# Replacements in a minibinder against a JAB domain-containing protein

The target is a bacterial JAB domain-containing protein.

Target sequence: MPHHLTREAASRSRGQTAGSGSARVPSTRVHVSESALDRIRAAAILSHPLETGGILVGVHTSQHPWVTHAVEVRTVERGHTAYRLPAGVTRRTVRQLRDLDPRVGYLGDWHSHPMDVPASATDRLTTVTTAVRTMQPTMLLIARRVEDKYAINLHMARGVKLRKCDIILAGDLPTHSTESYHTHG

Starting binder: MSLREELEKLFKLLERIAAKFAKLLEPDYDDDDEEDDFIDDFFDKVEKKMGKNPSKEFKKDKKKIKKIKKNILKILKKRR

Predicted structure:
Amino acid sequence: MPHHLTREAASRSRGQTAGSGSARVPSTRVHVSESALDRIRAAAILSHPLETGGILVGVHTSQHPWVTHAVEVRTVERGHTAYRLPAGVTRRTVRQLRDLDPRVGYLGDWHSHPMDVPASATDRLTTVTTAVRTMQPTMLLIARRVEDKYAINLHMARGVKLRKCDIILAGDLPTHSTESYHTHG
Amino acid sequence: MSLREELEKLFKLLERIAAKFAKLLEPDYDDDDEEDDFIDDFFDKVEKKMGKNPSKEFKKDKKKIKKIKKNILKILKKRR
């Protein structure tokens, strides 16, 4: 029985050495707070059958990225190509969250699909182009409707590399911590 | 040419490529993803859909992307 398709070597993907020519990249484990997933599912349910979406916000620990917040933004640039937020909305949203907790930063985008359809080629290419432009790892979370529930798929782009992520459920960030957390903008 | 300038060139070109060619893949979408270079994989899949005679526009865009990626890699190697 696979346990979330967890791979013992996944922890090394974060620390891929500079200058390595290796084609193999370990699978990426991403922690996602249950509160963030609850927000995504609730927004998707309320919006159905229309798509909705927003921003993923969180931190990087020494071992893994951690999505701690999901924010719904109802204004979505049109097109069949991708869910894309204007840069000003993203920056304002992230700033508001940082006012409450300066440890967090932008990690990527999410949106819902009203049917059981995974991320499109356009969605994936958009995520990769964002990662290339920003030179930061960038996530795409798709909440796709399966009957009356939402299945969650998460991908991460690092430059031109796109990987499906293993989601590890987590709690919220502690209110007081000696552990150092960083964002990458 | 600076790294930032090359990255902006790549970004703009990828946006145009998505607008032009991504729809060729939408009905035949593959969810199995361990790609070392998603951009190259994207071009390979689109080229397969085009068959024997890829358009001149597609060939030109593919060459531009390869050149920009090569320039970026060269800059990154010098910074290491």

All structures and binding effects here are computed rather than measured, so they may be mistaken.

1. Do D31Y and F38V affect binding? They seem to: predicted binding weakens sharply, and the starting design stays. Binder D31 forms salt bridges with target R124 and K164, while F38, in helix 2, nestles against target R124, L125, V128 and L162. The mutant cannot be placed reliably, and the lost charge, the lost ring or both could be responsible.

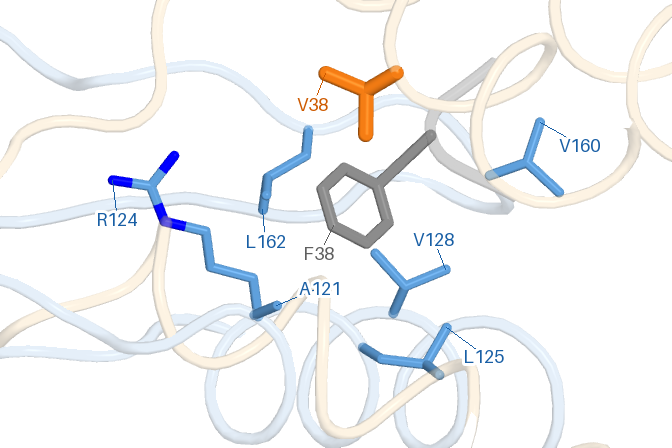
F38V on the earlier pose, with the old side chain gray, the new one orange and target residues, including R124, L125, V128 and L162, blue. These views use one predicted model apiece and draw its polar contacts as dashes; a bond that most other predictions lack is treated as absent in the text.

2. Are L25Y, D36V and R79L an upgrade? Yes, a large predicted upgrade, making this the best design so far. The binder shifts, and its loop residue Y25 reaches target R124 as well as A121. Binder position 36 trades a salt bridge with target R163 for a backbone hydrogen bond to target L162. In helix 3, L79 gains a hydrophobic contact with target M135. All three replacements carry forward.

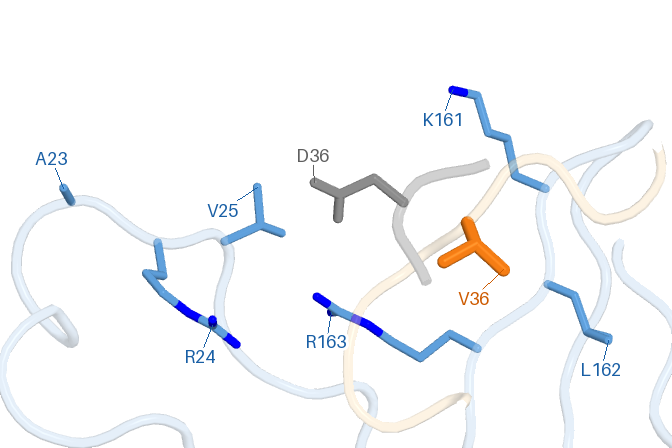
D36V beside target K161, L162 and R163.

3. Would a mutant with L7F, D32G and D37E lose grip? Yes, its modelled grip loosens greatly. Beforehand, binder L7 touches target V132, binder D37 touches target V160, and the loop's D32 engages target R124, H155, R163 and K164. No dependable pose emerges afterward. Losing the D32 side chain is a plausible cause, but it is not isolated here.

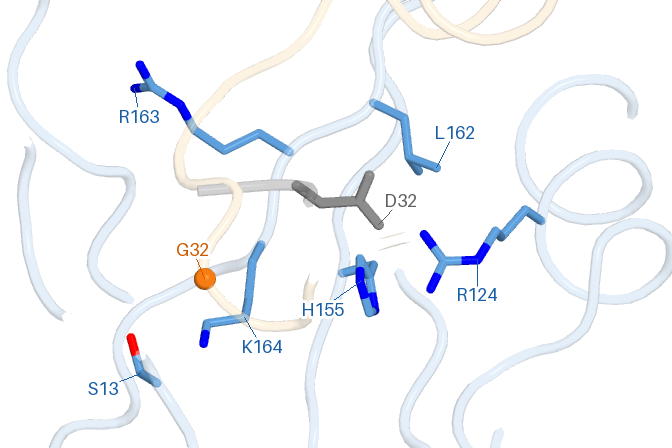
D32G on the earlier pose, near target R124, H155, R163 and K164.

4. Does E15D bind more tightly than the best design so far? No, predicted binding is weaker. E15, in binder helix 1, rests against target L125, whereas aspartate makes no lasting contact and may be too short. Binder E8 also loses its salt bridge with target R133.

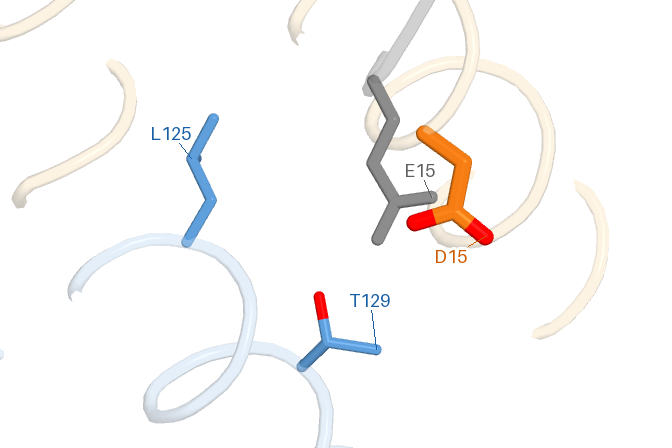
E15D with target L125 and T129.

5. Is V36D worth making for tighter binding? No, it is expected to bind far worse. The pose shifts, the backbone bond to target L162 passes to binder E35, and D36 only grazes target V160 and K161. Valine favors an extended backbone, so it may keep the loop aligned with this target strand.

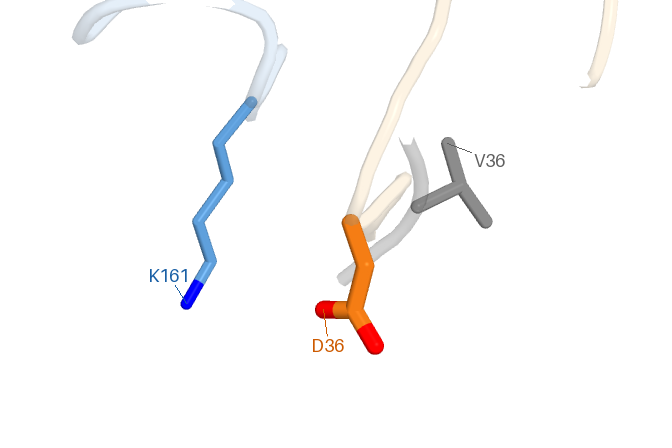
V36D near target K161, with the old binder laid onto the new pose.

6. What does E15L do to binding strength? Computed strength falls steeply. Leucine might seem a natural partner for target L125, which binder E15 touches, yet the mutant has no reliable pose. Together with E15D, this suggests that both reach and polarity matter here.

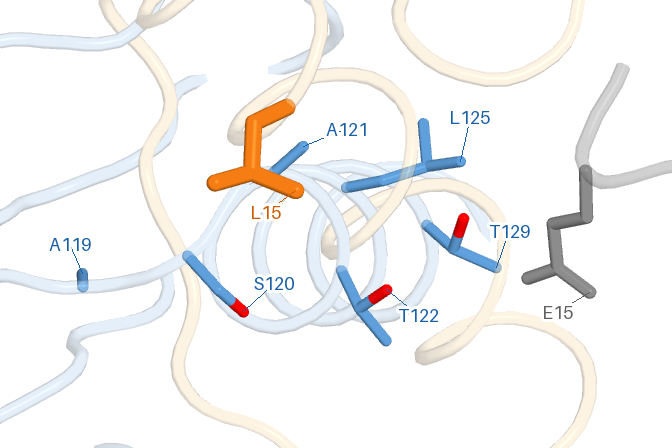
E15L on the earlier pose, near target T122, L125 and T129.

7. Do P27Q, D30T and R80L change binding? Apparently so: predicted binding weakens. The binder loop's contact from P27 to target P118 fades, and its salt bridge from D30 to target K164 is lost, although binder D31 picks up that partner. At the binder's end, L80 sits more firmly against target M135 than arginine does, seemingly without making up the difference.

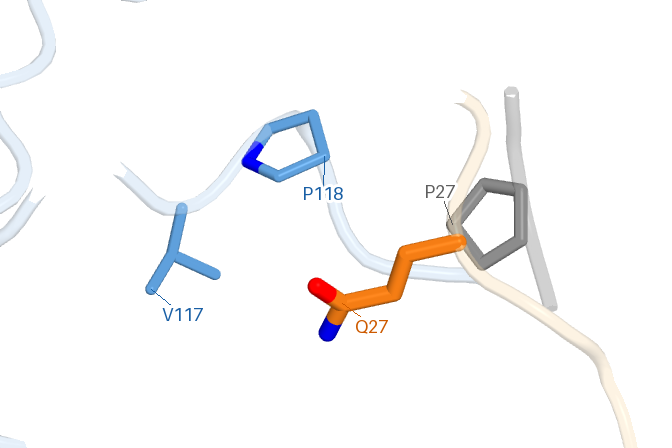
P27Q in an overlay with target V117 and P118.

8. Is Y25F with F42W an upgrade? No, it is a large predicted downgrade. The binder shifts, its position 25 lets go of target A121 and R124, and W42 in helix 2 only brushes target A121, where F42 sits snugly. Either the missing hydroxyl or the bulkier ring could be the cause.

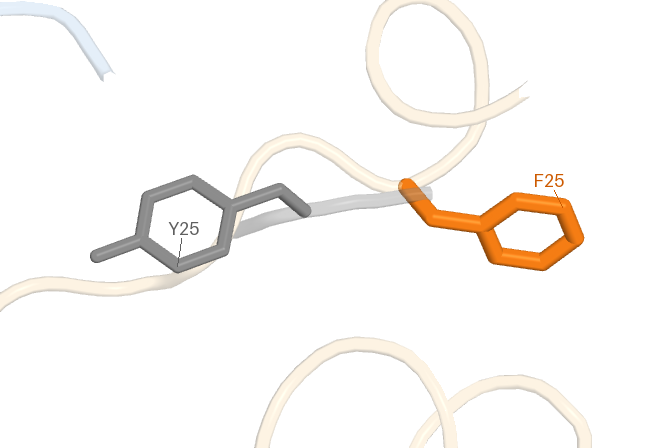
Y25F in an overlay, with no target residue close enough to draw.

9. Would Y29F, E35L and I39H loosen the binder's grip? Yes, its predicted grip becomes much looser. Binder Y29 hydrogen-bonds to target D116, binder E35 lies against target K161 and R163, and binder I39 touches target V160. The replacements remove a hydroxyl, remove a charge and make a hydrophobic contact polar, but there is no trustworthy pose to show which matters.

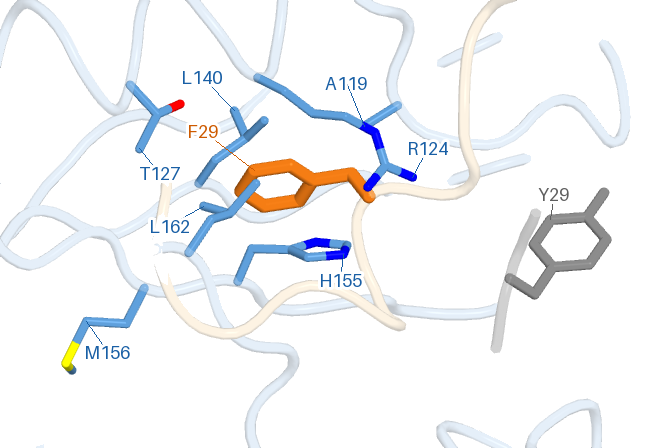
Y29F on the earlier pose, near target A119, R124 and H155.

10. Does a mutant with E15D, E35L and L76V bind more tightly? No, computed binding is much weaker, with no dependable pose. Beforehand, these binder positions meet target L125, the K161/R163 pair and V132, respectively. E15D alone costs less, so losing an acid beside basic residues, shortening L76 in helix 3, or both probably add harm.

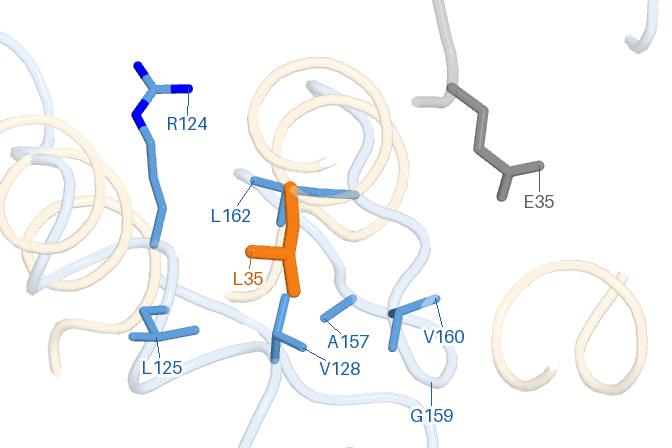
E35L on the earlier pose, near target V128, V160 and L162.

11. Is Y29M worth synthesizing for tighter binding? Probably not: predicted binding looks unchanged, and Y29 stays. Methionine keeps the loop's contact with target P118 but gives up the hydrogen bonds to target D116. Those bonds appear dispensable, at least while a side chain still covers the proline.

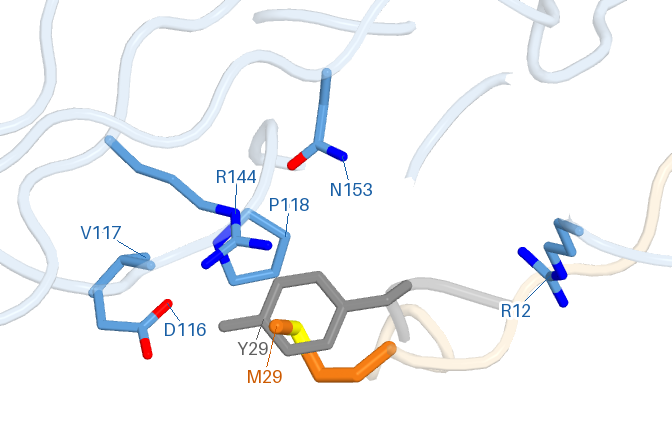
Y29M with target D116, V117, P118 and R144.

12. How do E8Y, P27L and Y29V affect binding strength? Modelled strength decreases greatly. Binder Y8 lies against target T129 and R133 but cannot keep glutamate's salt bridge to the arginine. As the pose shifts, binder positions 27 and 29 both leave target P118 for the area around A121. Either loss could contribute.

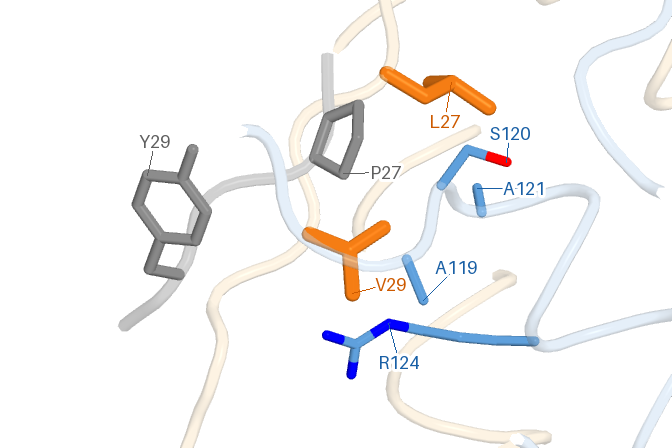
Y29V and P27L in an overlay with target A121 and R124.

13. Do L14V and P27G make a difference? They seem to: predicted binding weakens. Binder V14 still touches target L125, but G27 loses target P118 and the pose moves. Exchanging rigid proline for flexible glycine may slacken the loop, though the smaller valine could also play a part.

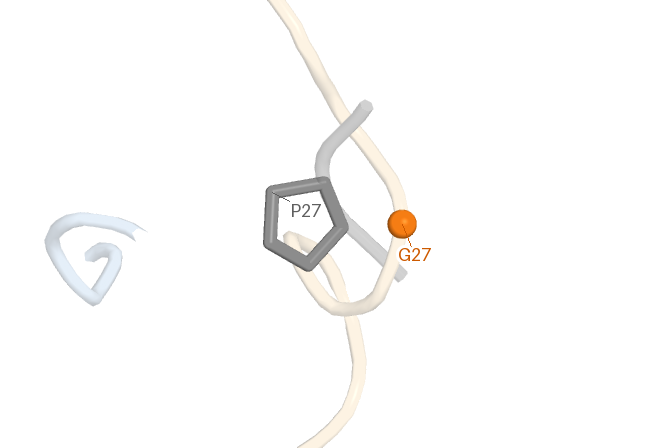
P27G in an overlay, with no target residue within drawing distance.

14. Is D32V an upgrade? No, the prediction is a major downgrade, and the mutant cannot be placed with confidence. Binder D32 forms a salt bridge with target R124, a hydrogen bond with target H155 and a backbone bond with target K164. A branched, nonpolar side chain probably fits poorly among these polar, mostly positive groups.

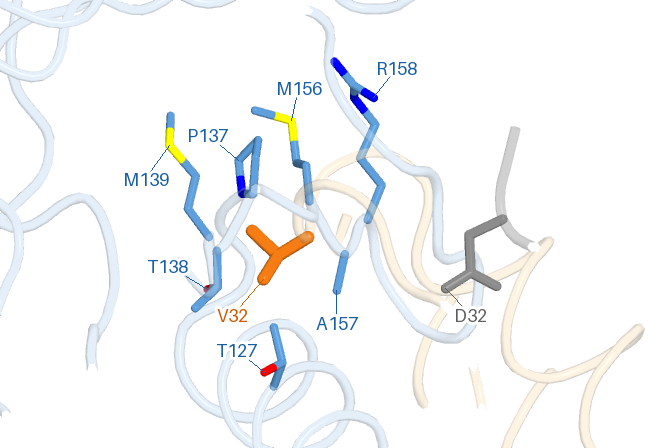
D32V on the earlier pose, near target M156, A157 and R158.

15. Would V36D with L79R cost the binder its grip? Yes, its grip is expected to loosen greatly. Binder D36 regains the salt bridge with target R163 but gives up the backbone bond to target L162, and binder R79 leaves target M135. V36D is already very costly alone, so the share due to L79R is unclear.

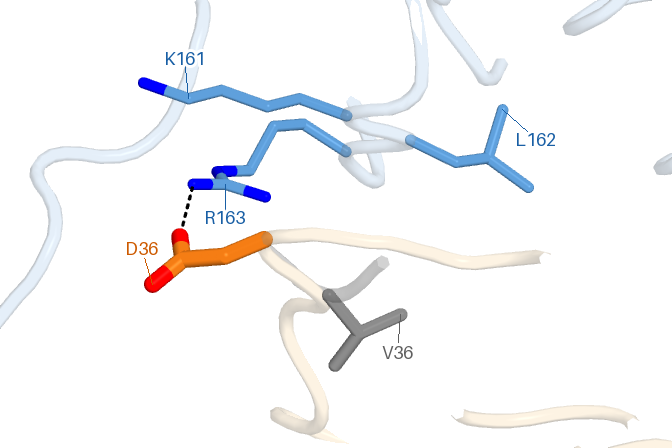
V36D with target K161, L162 and R163.

16. Does L14F bind more tightly than the best design so far? Yes, it is predicted to, and it carries forward. The larger ring keeps leucine's contact with target L125 and also reaches A121. Binder L7 gains target T129 and R133, and this rearranged packing along helix 1 may outweigh the lost polar bonds from binder R4 and E8 to target R133.

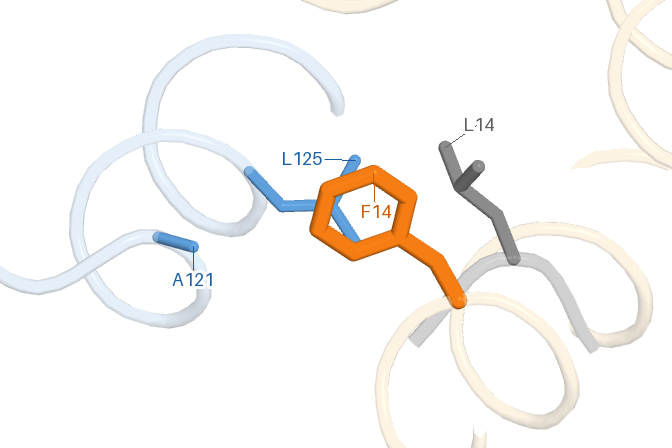
L14F in an overlay with target A121 and L125.

17. Is F11L with F14L worth making for tighter binding? Yes, likely so: predicted binding improves, and both replacements are kept. Binder F11 touches target L125 and T126, whereas L11 settles against target T129, V132 and R133 in a shifted pose. Binder L14 keeps target L125, and binder R4 and E8 regain their bonds to target R133. Because F14L undoes the previous replacement, the gain over mutant 2 comes from F11L, perhaps because leucine seats helix 1 better.

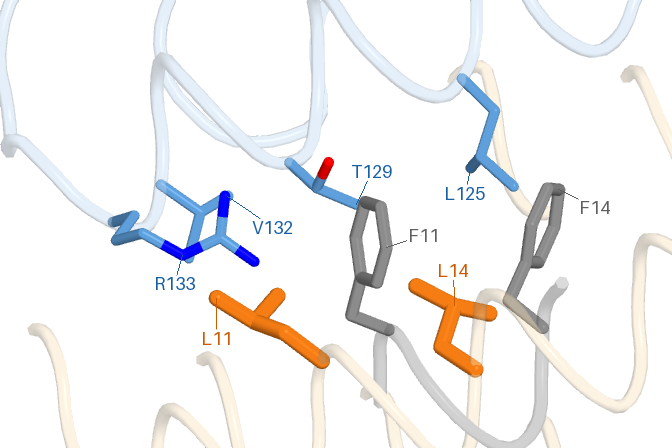
F11L and F14L in an overlay with target L125, T129, V132 and R133.

Mutant 17 is the best design overall. It differs from the start by F11L, L25Y, D36V and R79L, and is predicted to bind far better.

Final binder: MSLREELEKLLKLLERIAAKFAKLYEPDYDDDDEEVDFIDDFFDKVEKKMGKNPSKEFKKDKKKIKKIKKNILKILKKLR

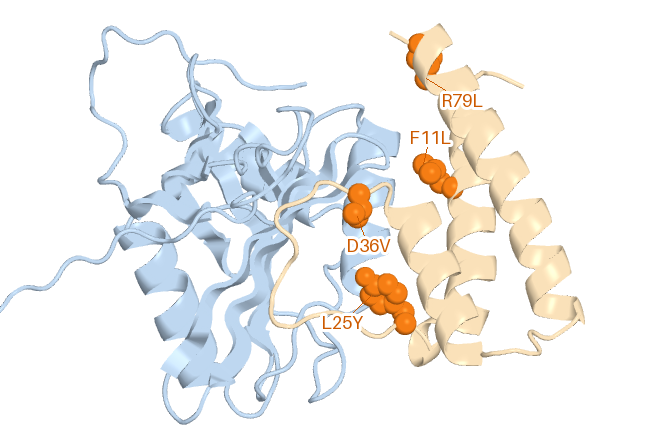
The whole final complex, with the target pale blue, the binder pale orange and side chains that differ from the start as orange spheres.

So what does this target want? Along its helix from A121 to R133, the predictions favor hydrophobic side chains with acids alongside. On the binder, that means leucine at 11, leucine or phenylalanine at 14 (the latter tried only with F11), and glutamates at 8 and 15 to pair with target R133. Binder Y25, F38, I39, F42, L76 and L79 extend the packing, although none was replaced alone.

At the target's V160 to K164 stretch, the predictions favor backbone pairing through binder V36 and F38, preceded by an acidic loop. Binder D32 looks worth keeping, even though D31 holds the salt bridge to target R124 in the final pose. Binder P27 and Y29 cover target P118, with methionine tolerated at 29.

The clearest things to avoid in the binder, according to the predictions, are aspartate at 36, valine at 32, and aspartate or leucine at 15.